# Designing a minibinder for the exodeoxyribonuclease 7 small subunit

The target is the exodeoxyribonuclease 7 small subunit from Sphingobacterium.

Target sequence: MSAKITYNDAFTELQQIVSDIENGDINVDALGEKIRRASELITVCKAKLTASEEEVEKLLAKLEEETPSSDAE

Starting binder: SLRKIVAEFLRATLRILENAQRDPNSPIGRRDQEEILGLMLDSLEALARGPGAALEIARDNMRRVREILEAAQ

The two are predicted to dock like this:
């Protein structure tokens, strides 16, 4: 599931769930399910942010390796 | 009500995160966004545990988000 969903898709679904909770149109059983889904979506969003930071750091390290040391001159 | 208060906090926070993602010059960086997402998750899970502790947890998390935003400015 998280592998197929983008950050924006998870974020949009999270916004929908928050709206559902605010409207109070759900019973106790449905509230628990909405909270569980929202927790999953938040976790996906955090994982996507963490993965992007690691990718950027890897690209920067790769650029330093491909840049000759003489570049300091 | 507590449910409505938590939902309003989450909605306002999601708007802040959406704006930060759209603005490459946003003072709210990815570390801050990850922390804010964590505070949202904590507040949502507190709501699931019941009304007793949820209010104080939500207030503390709202205050923390406010501090993050103020420090970013």
């Amino acid at each position: 599931m998280s592998a197929k969903i983008t950050y924006n898709d998870a974020f949009t679904e999270l916004q929908q769930i928050v709206s559902d909770i605010e409207n109070g149109d759900i019973n106790v059983d449905a509230l628990g399910e909405k909270i569980r889904r929202a927790s999953e979506l938040i976790t996906v969003c955090k994982a996507k942010l963490t993965a992007s930071e690691e990718e950027v750091e890897k690209l920067l390290a790769k650029l330093e390796e491909e840049t000759p040391s003489s570049d300091a001159e | 009500s507590l449910r409505k208060i938590v939902a309003e906090f989450l909605r306002a926070t999601l708007r802040i995160l959406e704006n930060a993602q759209r603005d490459p010059n946003s003072p709210i960086g990815r570390r801050d966004q990850e922390e804010i997402l964590g505070l949202m998750l904590d507040s949502l899970e507190a709501l699931a545990r019941g009304p007793g502790a949820a209010l104080e947890i939500a207030r503390d998390n709202m205050r923390r988000v406010r501090e993050i935003l103020e420090a970013a400015q």

All structures and binding outcomes here are computational predictions, and none has been measured.

## 1. R3L/L17I/E34R

What happens when the starting binder takes on R3L/L17I/E34R? Predicted binding is much weaker. Originally, binder R3 lies against target I21 and L31, binder L17 meets target F11, and binder E34 hydrogen-bonds to the backbone of target T50. The variant cannot be placed reliably, so no single mutation can be blamed.

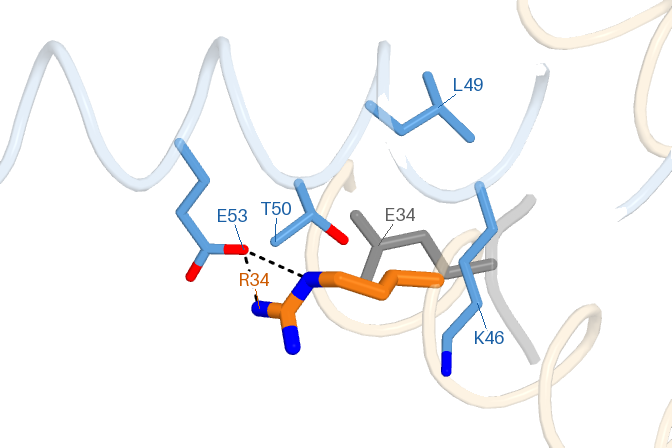
E34R near target K46, L49, T50 and E53, with the old side chain gray, the new one orange and target residues blue. Dashes in these pictures mark polar contacts in a single prediction; some don't hold up in repeat predictions, and the text doesn't count them.

## 2. L14D/R31H

How does the starting design respond to L14D/R31H? It is predicted to bind far more weakly, and its position becomes uncertain. Binder R31 only grazes target E53, but binder L14, on helix 1, nestles among target F11, L14, Q15 and V18. Putting charged aspartate into that largely oily patch is the likelier cause.

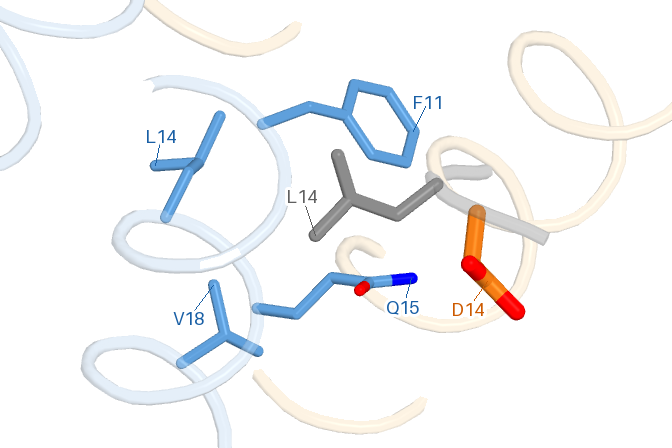
L14D, laid onto the earlier pose, with target F11, L14, Q15 and V18.

## 3. R3L/L17I/E34K

Suppose we repeat the first variant with lysine at position 34, giving R3L/L17I/E34K? The modelled interaction is weaker than the start's, with no dependable structure to explain it. Suspicion falls on the shared R3L and L17I, though neither is tested alone. The starting design remains the current lead.

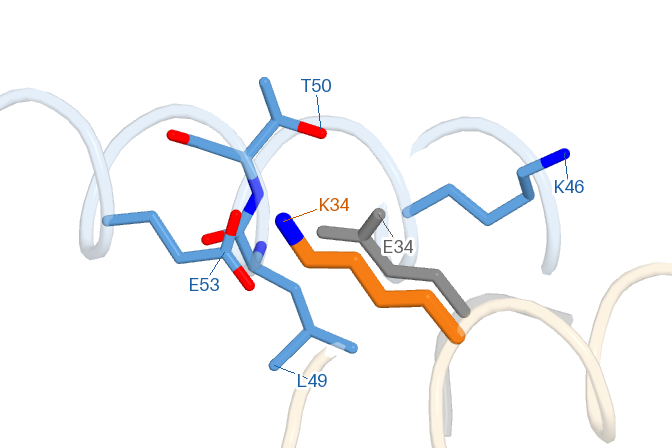
E34K, laid onto the earlier pose, with target K46, L49, T50 and E53.

## 4. L55V

What does the smaller side chain of L55V do in helix 3? This variant is predicted to bind more tightly and becomes the current lead. Neither leucine nor valine here keeps contact with the target, although binder R3 gains a hydrogen bond to the backbone of target G24. The effect is presumably indirect, perhaps through how the binder's helices settle together.

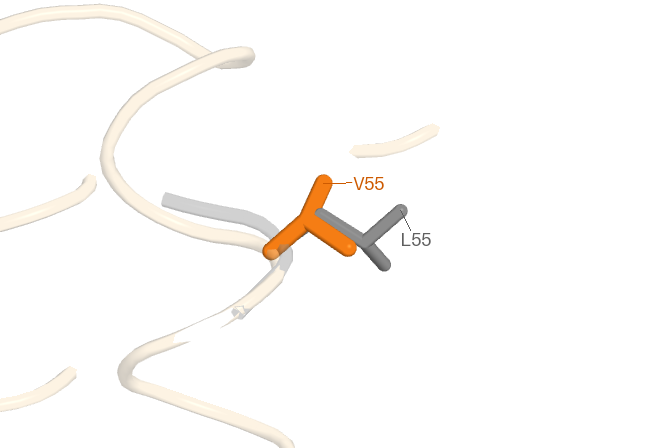
L55V, with no target residue close enough to draw.

## 5. E8Q/E34R/M40I

Where does E8Q/E34R/M40I take us? Predicted binding is stronger, and all three mutations are kept. Binder E8 sat near the like charge of target E22, whereas neutral Q8 rests against it. Binder E34 similarly faced target E53, and R34 now forms a salt bridge there while touching target L49 and T50. Binder I40 meets target I42, as methionine did.

Relief of charge repulsion plausibly outweighs the loss of some packing and of the bond to target G24, but the mutations are not separated.

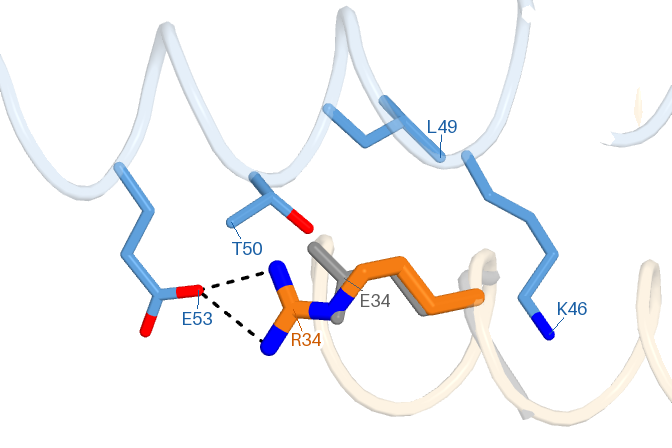
E34R beside target K46, L49, T50 and E53.

## 6. L10Y/L47M/A48G

What would you expect from L10Y/L47M/A48G? The combination is predicted to be very harmful. In the current lead, binder L10 touches target V18, while binder L47 and A48, on helix 2, cover target I35. Tyrosine may be too bulky, and glycine may loosen the helix, but there is no trustworthy new pose to check.

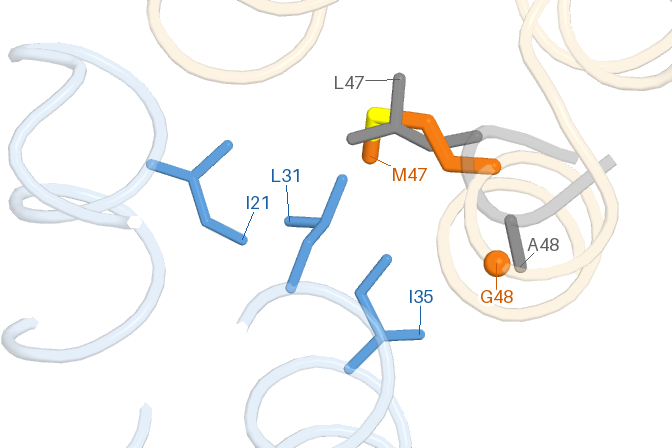
L47M and A48G with target I21, L31 and I35.

## 7. R3P/L37I

And if we make R3P/L37I? The modelled interaction gets weaker. Binder R3 touches target I21 and L31 and, in the current lead, hydrogen-bonds to the backbone of target I26; proline keeps only the L31 contact. Binder L37 reaches target C45 and K46, but isoleucine reaches only K46. Helix 1 also trades packing at target I21 and E22 for packing at L31 and I35. Lost reach at either position could be responsible.

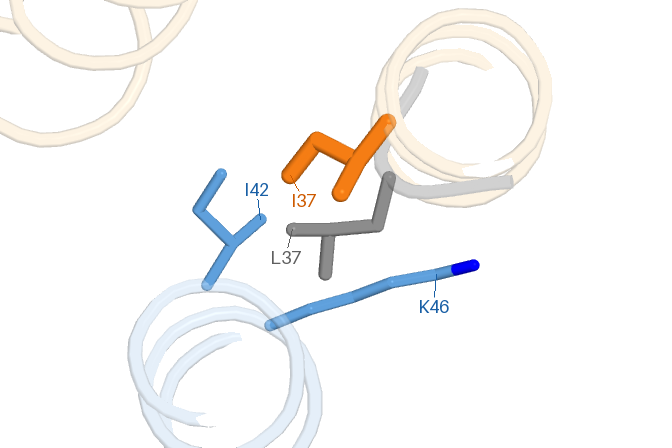
L37I, the old binder laid onto the new pose, with target I42 and K46.

## 8. K4R/T13E

How does K4R/T13E fare in helix 1? It is predicted to be helpful, and both mutations join the current lead. Binder R4 only brushes target E22, where lysine packed, and position 13 has no lasting target contact before or after. The contacts do not explain this gain.

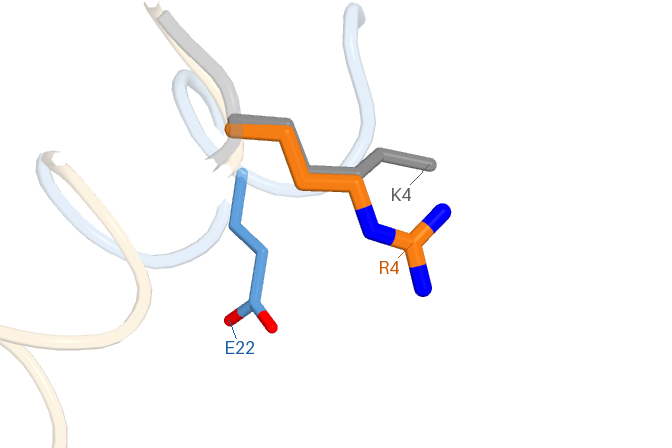
K4R beside target E22.

## 9. L17F/L47V

What if one leucine grows and another shrinks, as in L17F/L47V? Predicted binding is much weaker. Binder F17 extends beyond target F11 to Y7 and L49, while binder V47 keeps target I35 but loses I21. Binder R3 also loses its bond to the target I26 backbone. The ring may crowd the interface, or valine may leave a gap; either way, added contacts need not mean a better fit.

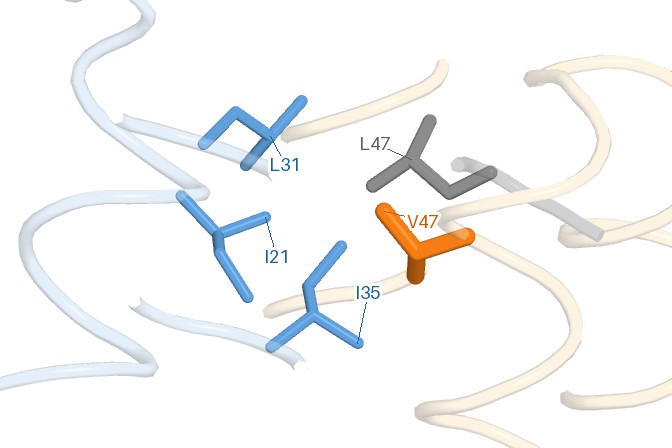
L47V with target I21, L31 and I35.

## 10. Q33R/R34K/L41D

What comes of changing helix 2 with Q33R/R34K/L41D? The variant is predicted to bind far more weakly. Binder L41 lay against target S39 and I42, whereas D41 forms a salt bridge with target K46. Binder R33 bonds to the backbone of target L49, which glutamine only grazed, but the binder shifts and position 34 loses target L49 and E53. A charge suiting the surface around target I42 poorly is one plausible cause.

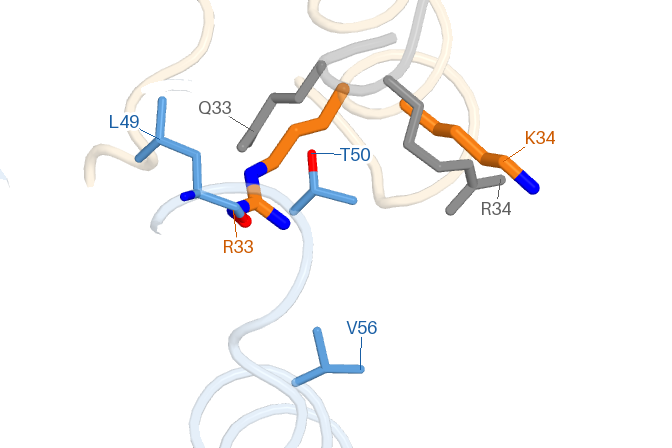
R34K and Q33R, the old binder laid onto the new pose, with target L49, T50 and V56.

## 11. L17I/R31H/R34Y

How does L17I/R31H/R34Y compare? Predicted binding is about the same, so the current lead stays. Binder I17 still meets target F11, and binder H31 skims target E53 as arginine did. Binder Y34 exchanges target L49 and the E53 salt bridge for packing against K46, while binder R4 settles onto target E22. The bridge seems replaceable, at least in this company.

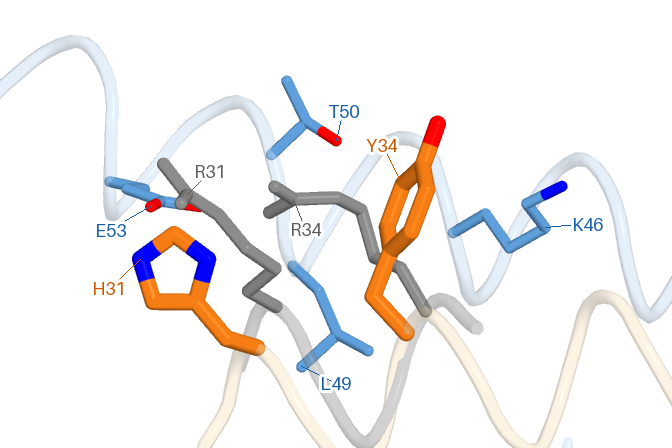
R34Y and R31H with target K46, L49, T50 and E53.

## 12. L10I/E18S/R30I

What is your guess for L10I/E18S/R30I? It is predicted to be harmless, but brings no gain and is not kept. Binder I10 retains target V18. Binder S18 keeps target F11 without the hydrogen bond to Q15, and binder I30 keeps target L49 while giving up E53 and the hydrogen bond to S52. These bonds may contribute little, since water competes for polar groups.

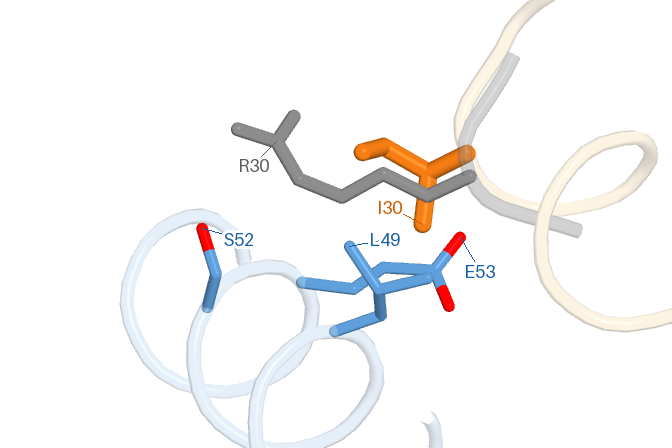
R30I with target L49, S52 and E53.

## 13. Q8N/Q33A/I40Y

What follows from Q8N/Q33A/I40Y? The modelled interaction gets much weaker. Beforehand, binder Q8 rests on target E22, binder Q33 lightly touches target Y7 and L49, and binder I40 just reaches target I42. There may be no room for tyrosine, but without a reliable bound structure the cause stays open.

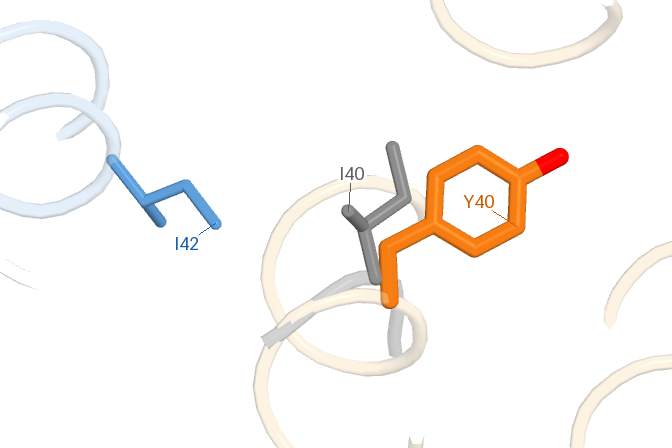
I40Y, laid onto the earlier pose, beside target I42.

## 14. R4H/L44M

Which way does R4H/L44M move things? This pair is predicted to be harmful. Binder H4 gains packing and a backbone hydrogen bond at target E22, and binder M44 meets target I35 as leucine did. Farther away, binder R30 loses its packing against target L49 and E53. The local contacts alone do not account for the decline.

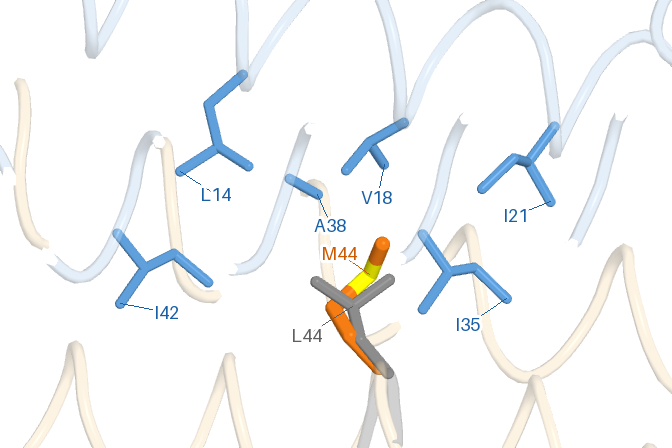
L44M with target L14, V18, I21, I35, A38 and I42.

## 15. R34K

What does R34K do by itself? Predicted binding is essentially unchanged, and the current lead keeps arginine. Lysine preserves the packing against target L49 and the salt bridge with E53, adding a hydrogen bond to target T50. Either positive side chain appears to serve, so R34K alone is unlikely to explain variant 10.

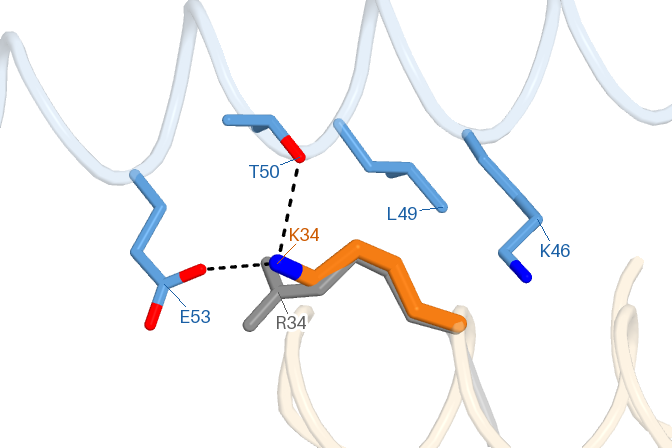
R34K with target K46, L49, T50 and E53.

## 16. R11F/L37Y/A48M

How about R11F/L37Y/A48M? Predicted binding is far weaker. Phenylalanine cannot make binder R11's salt bridge to target E22. Binder L37 fits against target I42, C45 and K46, and binder A48 against target I35, so larger replacements may clash. These remain inferences, as the variant's placement is uncertain.

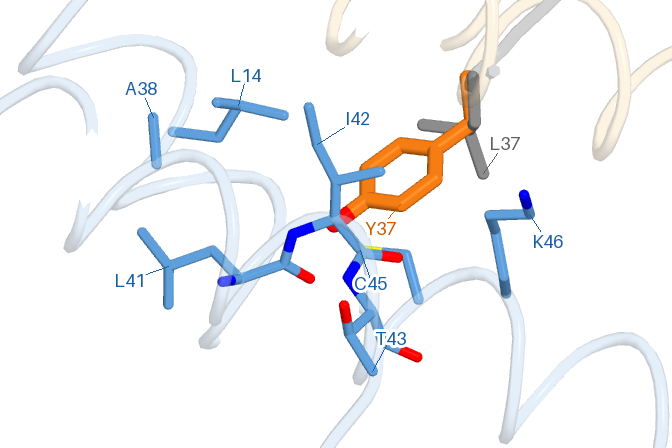
L37Y, laid onto the earlier pose, with target L14, A38, L41, I42, T43, C45 and K46.

## 17. R30A/L41A/R66D

What happens with R30A/L41A/R66D? The variant is predicted to bind more tightly and becomes the current lead. Binder A30 keeps target L49 and E53 but loses S52, and binder A41 keeps target I42 but loses S39. Binder position 66, in helix 3, has no steady target contact either way, while binder R34 gains a hydrogen bond to target T50. Smaller side chains may let helix 2 seat better, though no mutation can claim the credit alone.

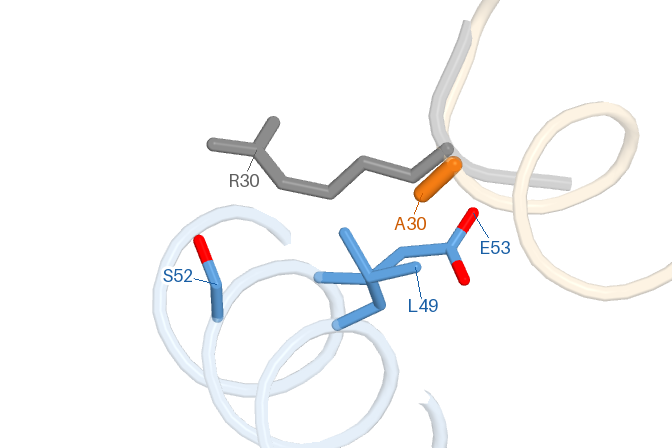
R30A with target L49, S52 and E53.

## What this target wants

Variant 17 is the best design overall, carrying K4R/E8Q/T13E/R30A/E34R/M40I/L41A/L55V/R66D. It is predicted to bind much more tightly than the start, and its interface is modelled with confidence.

Final binder: SLRRIVAQFLRAELRILENAQRDPNSPIGARDQREILGLIADSLEALARGPGAAVEIARDNMRRVDEILEAAQ

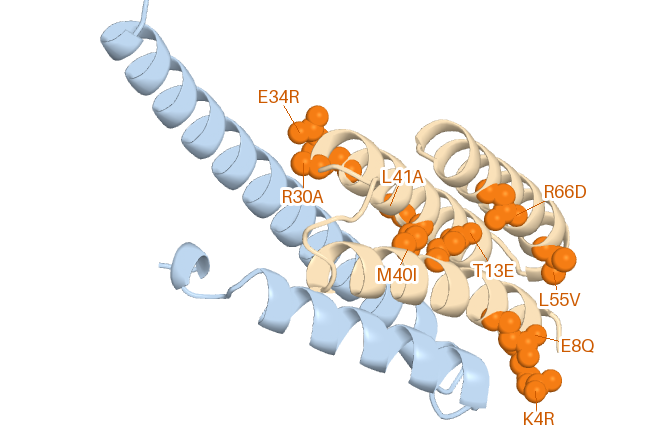
The final complex, with the target pale blue, the binder pale orange and side chains that differ from the start as orange spheres.

The predictions favor an aliphatic face spread over two binder helices. On helix 1, L14 sits in the patch around target F11 and V18, flanked by leucine or isoleucine at binder positions 10 and 17. On helix 2, L37, I40 and a small A41 gather around target I42, while binder L44, L47 and A48 cover target I35.

Around that face, they favor neutral or positive partners for the target's glutamates: binder Q8 and R11 by target E22, and arginine or lysine at binder position 34 by target E53, although tyrosine is tolerated in one combination. Binder R3 seems worth keeping for its reach and backbone hydrogen bond, whereas the hydrogen bonds from binder positions 18 and 30 look dispensable.

The predictions disfavor variants that put aspartate at binder position 14 or 41, aromatic rings at 10, 11, 17, 37 or 40, or the tested replacements at 44, 47 and 48. Each of those mutations comes with others, so they are patterns to avoid rather than individually established causes.